Substitutions in a nanobody against the repressor YvoA

Our target is the HTH-type transcriptional repressor YvoA from Actinomyces: MSAYVPVRGAEGREVSQTRGMTTSARLRISLDSSSPEPVFSQICSAISSEVTFGRLQPGMRLPTTRALAAELQVAVNTVAKVYRELEIAGFVEGRGRQGTFIVDQSGTAGEREALRFTTSMRDLGLTREQALALVERAWG

Our starting binder is a nanobody, numbered sequentially rather than by an antibody scheme: QLQLVESGGGLVQAGGSLRLSCTASGSTDGMGWFRQGPGKEREFVAVINRNGSNTYYVDSVKGRFTISRDNAKNTLYLQMNSLKSEDTAVYYCAAARDPLSFTLYWGKGTRVTVSS

Backbone model:
Amino acid sequence: MSAYVPVRGAEGREVSQTRGMTTSARLRISLDSSSPEPVFSQICSAISSEVTFGRLQPGMRLPTTRALAAELQVAVNTVAKVYRELEIAGFVEGRGRQGTFIVDQSGTAGEREALRFTTSMRDLGLTREQALALVERAWG
Amino acid sequence: QLQLVESGGGLVQAGGSLRLSCTASGSTDGMGWFRQGPGKEREFVAVINRNGSNTYYVDSVKGRFTISRDNAKNTLYLQMNSLKSEDTAVYYCAAARDPLSFTLYWGKGTRVTVSS
């Protein structure tokens, strides 16, 4: 994993456990080994629930994938997948060596669905024109 | 549309207890409680993730309130003990439908009044 340097958050309130105007997200995740829910899904639900309900606020920085994986005693790839899925869904944003940050979810539902769609089309290797053609066909 | 129906509010003496319930019309991801006191903005109270393994509370209710859920019944609970006058509020249930959606669905609220 990359070496992370804290980045100053874009919060409306200056509350930080870390110097430099960046507030690090403190995750308290307990994994239920008896649950049929995969570990990946458990971590996704734990983080996204706290973002949606407002405990994790825009501009807060998540732990590195390595640090969280060590804390939860899971594979680094599992946490990396979680962060990627959360980023695709618009909950977080990678900022290179500065780390992964909670983003503002005040955008419209339409804008978020458009981002999800375009990301998916690019992942499948479709061009913009091909994606637009699919939309026209599906729209009717 | 996901529908949420709260129950269990009422009048209670300071130091007393109440249990709130919220039944969802379908399966949910994260669920939680907010409250709005007289003349105040709605504030976060507690949240629980899909399988119930992770909970978080606002500091003012820690140790007194317990959030839980029963997914077989699509029901969220808030056990409120050692109630104080500042807990007087309308309590709202909120839920997300899936872990990758920002939309919260809201109940109509249930009133809790704590008398001294």

The site centers on a target helix bearing Ser45, Ser48, Ser49, Thr52 and Phe53. It is flanked by the target's Arg28 to Ser30 loop and a patch formed by Glu85, Leu86 and Ala89. All structures and outcomes here are computational predictions, not measurements, and reflect how a model rates each variant's interface.

The first candidate changes binder Arg50 and Tyr56 to Glu. Arg50 hydrogen-bonds through its backbone to target Ser45, and Tyr56 lies against target Arg28 and Arg55. The calculation strongly disfavors the pair. The nanobody cannot be placed reliably, so nearby arginines apparently do not guarantee a home for acidic side chains.

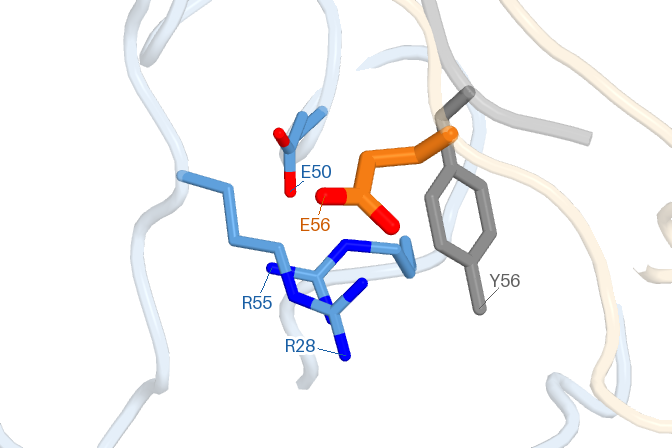
Binder Tyr56 to Glu, with the old side chain gray, the new one orange, and target Arg28, Glu50 and Arg55 blue. Dashes in these pictures mark polar contacts in a single prediction; the description keeps to bonds found in a majority of the models.

Next, binder Asn49 goes to Asp and Phe102 to Pro. Asn49 touches target Ser45, while Phe102 meets target Gly90, Phe91, Gln105 and Arg112. The predicted effect is positive, and this becomes the parent sequence, on which we build. Asp49 only grazes the helix, and Pro102 keeps the phenylalanine's partners except Gly90. The contacts do not explain the gain.

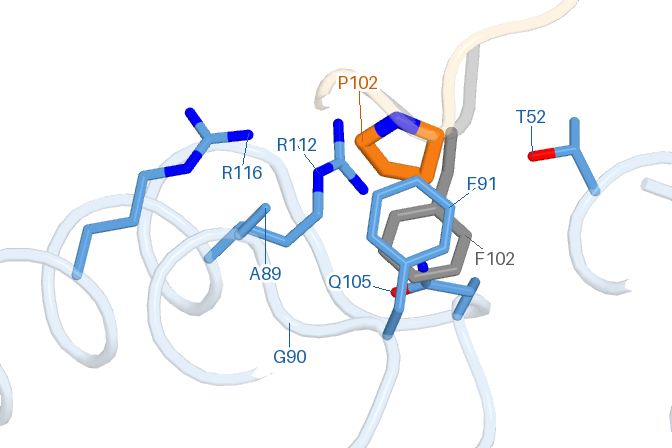
Binder Phe102 to Pro, with target Phe91, Gln105 and Arg112.

Now consider binder Asp29 to Leu and Asn54 to Arg. Asp29 hydrogen-bonds to target Ser45, and Asn54 to the backbone of target Ser30. This candidate is predicted to bind far worse. No dependable complex emerges, perhaps because one or both short polar side chains anchor the binder.

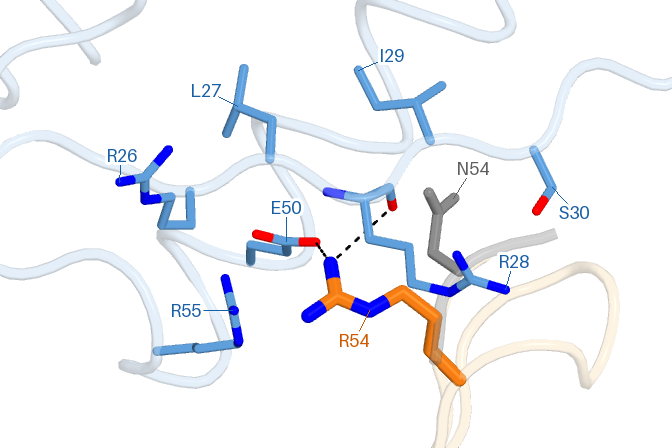
Binder Asn54 to Arg, with target Arg28, Ile29 and Ser30.

Binder Asp49 to Glu and Ala95 to Ser alter residues that merely brush the target helix, Ala95 at Phe53. The predicted effect is strongly negative. The binding geometry becomes uncertain, suggesting that light contact need not mean spare room.

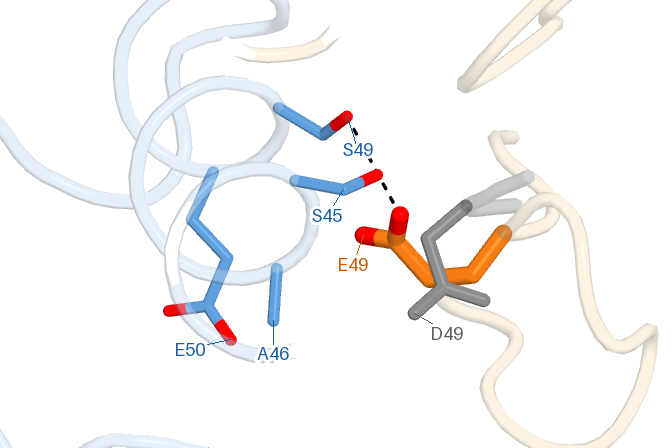
Binder Asp49 to Glu, with target Ser45, Ala46 and Ser49.

We turn to binder Ser53 to Arg and Leu104 to Pro. Ser53 rests on target Ser30, and Leu104 on target Thr52 and Phe53. The calculation heavily disfavors this candidate. It finds no convincing arrangement; proline may remove hydrophobic cover or distort the backbone, though arginine could also contribute.

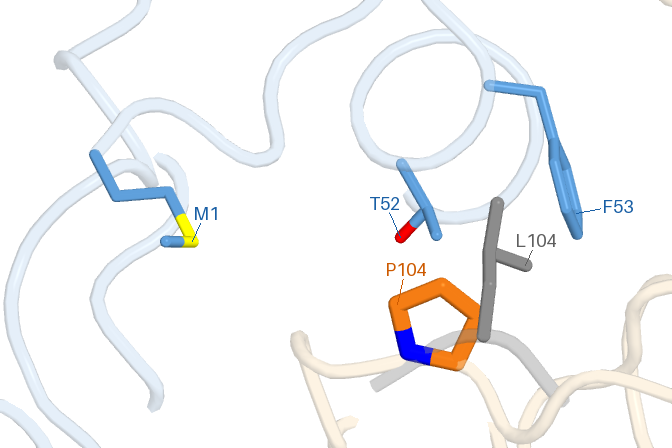
Binder Leu104 to Pro, with target Thr52 and Phe53.

Take binder Gly30 to Asn and Pro99 to Tyr. Gly30 skims target Ser45, Ser49 and Phe53, while Pro99 contacts target Cys44, Ser45 and Ser48. Predicted binding is far worse. Asn30 adds hydrogen bonds to target Ser45, and Tyr99 bonds to target Ser41, but binder Arg50 loses its Ser45 bond and a salt bridge to target Glu37. The new interactions may displace better ones.

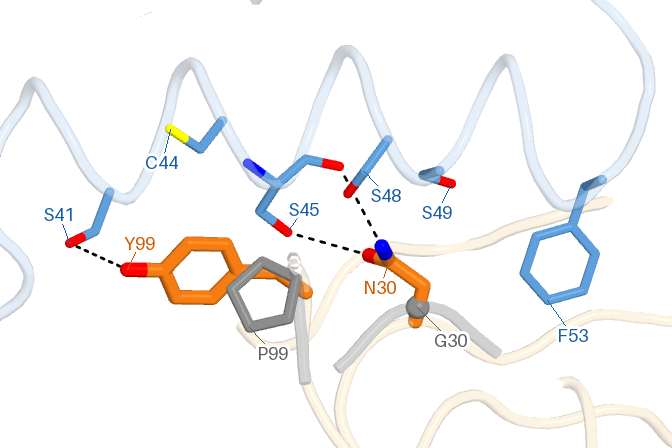
Binder Pro99 to Tyr and Gly30 to Asn, with target Ser41, Ser45 and Phe53.

Binder Asp29 to His and Arg50 to Lys replace hydrogen-bonding partners of target Ser45; Arg50 also pairs with target Glu37. The predicted effect is sharply negative. The model settles on no clear placement, so preserving the positive charge at position 50 seems insufficient in this pair.

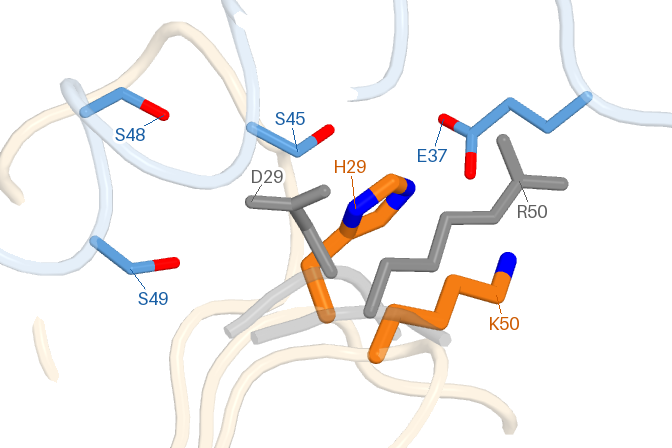
Binder Asp29 to His and Arg50 to Lys, with target Glu37 and Ser45.

Next come binder Asp49 back to Asn and Leu104 to Glu. Asp49 grazes the helix, and Leu104 covers target Thr52 and Phe53. The calculation strongly disfavors the combination. Asn49 remains in light contact, while Glu104 keeps Thr52 but loses Phe53. Putting a charge beside that aromatic ring is a plausible cost.

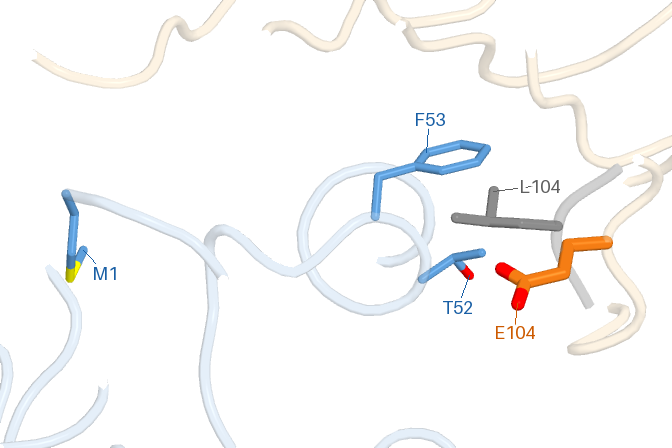
Binder Leu104 to Glu, with target Thr52 and Phe53.

Now binder Gly30 goes to His and Asn54 to Leu. Gly30 sits lightly against the helix, and Asn54 contacts target Ile29 and Ser30. This candidate is predicted to bind much worse. His30 hydrogen-bonds to target Thr52, but Leu54 shifts to target Arg28, and binder Arg50 loses its Ser45 bond. Crowding at position 30 may matter, as may leucine's inability to replace the amide's hydrogen bond.

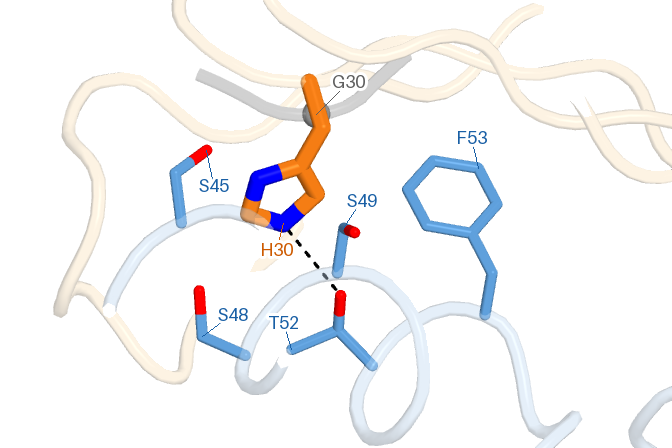
Binder Gly30 to His, with target Ser49, Thr52 and Phe53.

Consider binder Pro99 to Val and Leu100 to Phe. Pro99 lies against target Cys44 and Ser45, and Leu100 against target Glu85, Leu86 and Ala89. The calculation favors the pair, making this the parent sequence. Both positions keep their contacts, and Phe100 also reaches target Cys44, perhaps filling the patch better. Elsewhere, binder Glu41 gains a salt bridge to target Arg8, while binder Arg50 loses its bridge to target Glu37. We cannot credit either substitution alone.

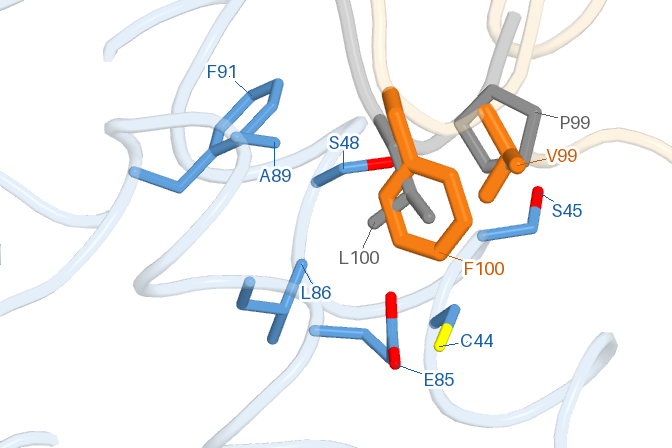
Binder Leu100 to Phe and Pro99 to Val, with target Cys44, Leu86 and Ala89.

From here, binder Gly32 goes to Ser and Val99 to Tyr. Gly32 brushes target Phe53; Val99 touches target Cys44 and Ser45 and bonds through its backbone to Ser48. The predicted effect is negative. Ser32 presses against Phe53, while Tyr99 reaches target Ser41 but gives up Ser45 and Ser48. The large ring may pull the loop out of position.

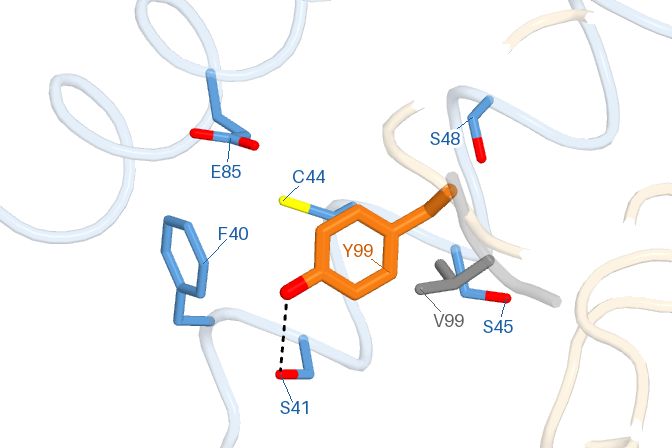
Binder Val99 to Tyr, with target Ser41, Cys44 and Ser48.

Binder Asp49 to Phe comes with Ala94 to Trp. In this parent sequence, Asp49 rests on target Ser45 and Ala46, and Ala94 on target Phe53. Predicted binding is far worse. No reliable complex is found, probably because one or both rings lack room.

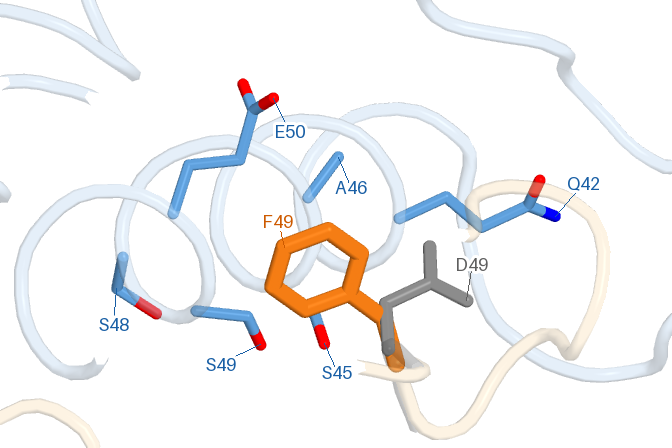
Binder Asp49 to Phe, overlaid on the parent's pose, with target Ser45, Ala46 and Ser49.

Take instead binder Asp49 to Ser and Ser53 to Ala. Asp49 meets target Ser45 and Ala46, while Ser53 skims target Ser30 and Asp32. The calculation disfavors this candidate. Both new residues make only faint contact, so a looser fit at position 49 may be responsible, even though binder Arg50 regains its salt bridge.

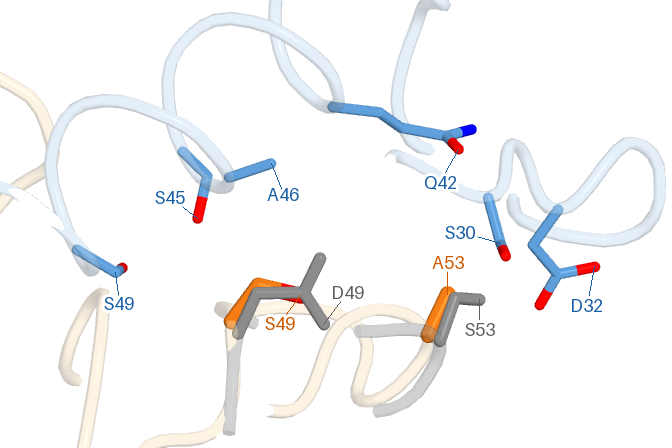
Binder Asp49 to Ser and Ser53 to Ala, with target Ser30, Asp32, Ser45 and Ala46.

Next, binder Val47 goes to Thr and Asn51 to Arg. Val47 touches target Phe53, and Asn51 grazes target Asp32, Ser35, Glu37 and Gln42. The predicted effect is strongly negative. Thr47 keeps its contact, and Arg51 hydrogen-bonds to target Ser30 and Gln42. However, binder Phe44 leaves Phe53 and binder Arg50 loses its Ser45 bond, suggesting a disturbed central fit.

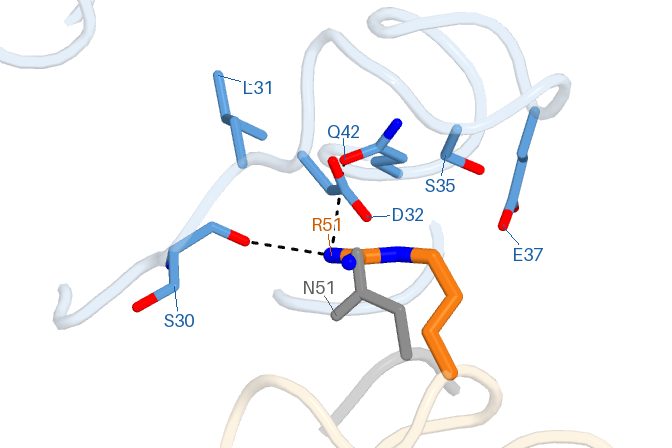
Binder Asn51 to Arg, with target Ser30, Glu37 and Gln42.

Now consider binder Arg50 to Asn and Asn54 to Tyr. Arg50 bonds to target Ser45; Asn54 touches target Ile29 and Ala46 and bonds to Ser30. The pair is predicted to bind much worse. Asn50 preserves the backbone bond, but Tyr54 moves to target Arg28, Glu50 and Arg55, and binder Phe44 again leaves Phe53. Losing the Ser30 anchor may contribute.

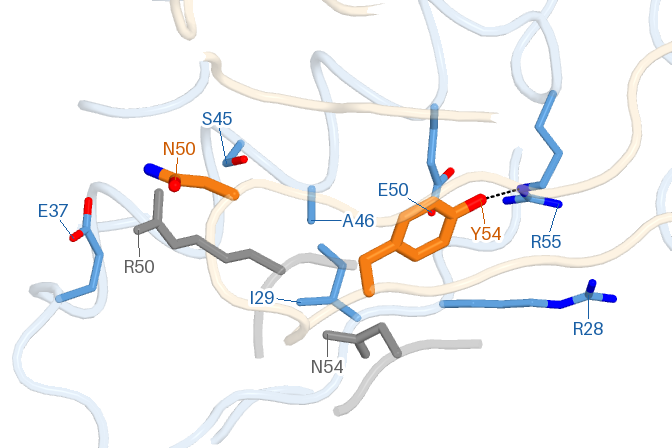
Binder Asn54 to Tyr and Arg50 to Asn, with target Arg28, Ser45, Glu50 and Arg55.

Binder Gly30 to Pro and Ser53 to Arg alter light contacts, the former with target Ser49 and Phe53, the latter with target Ser30 and Asp32. The calculation strongly disfavors them. Pro30 fits closer to the helix and Arg53 forms a salt bridge with Asp32, but binder Glu41 loses target Arg8, and binder Arg50 its Ser45 bond. Local gains again seem to unsettle the whole.

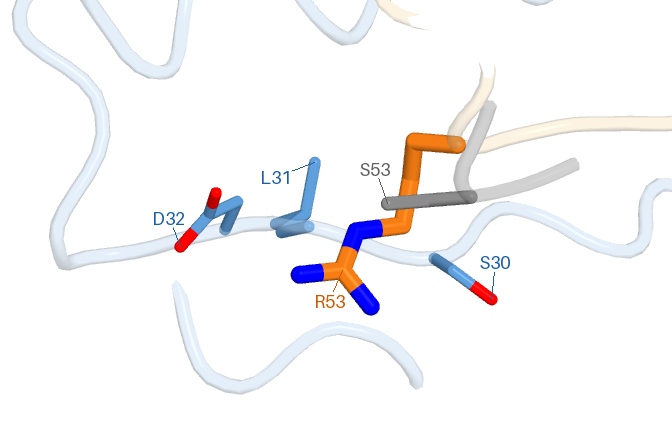
Binder Ser53 to Arg, with target Ser30, Leu31 and Asp32.

The best design therefore carries Asn49 to Asp, Pro99 to Val, Leu100 to Phe and Phe102 to Pro. It is predicted to bind far better than the start, with moderate confidence in the modelled interface.

Its sequence is: QLQLVESGGGLVQAGGSLRLSCTASGSTDGMGWFRQGPGKEREFVAVIDRNGSNTYYVDSVKGRFTISRDNAKNTLYLQMNSLKSEDTAVYYCAAARDVFSPTLYWGKGTRVTVSS

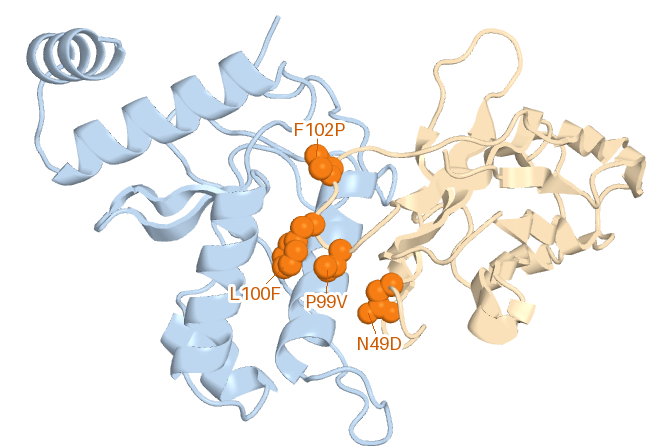
The final complex, with the target pale blue, the binder pale orange and the substituted side chains as orange spheres.

What does this target want? The predictions favor hydrophobic cover for target Phe53, supplied by binder Phe34, Phe44, Val47, Ala94 and Leu104. They favor binder Val99 with an aromatic Phe100 around target Cys44 and the Leu86 patch, and binder Asp49 together with Pro102. Short polar side chains appear to suit binder positions 29 and 54, which hydrogen-bond to target Ser45 and Ser30, while the backbone at binder positions 50 and 99 holds target Ser45 and Ser48.

Because the substitutions come in pairs, individual preferences remain inferences. Still, the predictions argue against enlarging binder Gly30, placing tyrosine at 99 or arginine at 53, and replacing Asp29, Asp49, Arg50, Asn54 or Leu104. They repeatedly disfavor new polar contacts that come at the expense of the existing hold on the central helix.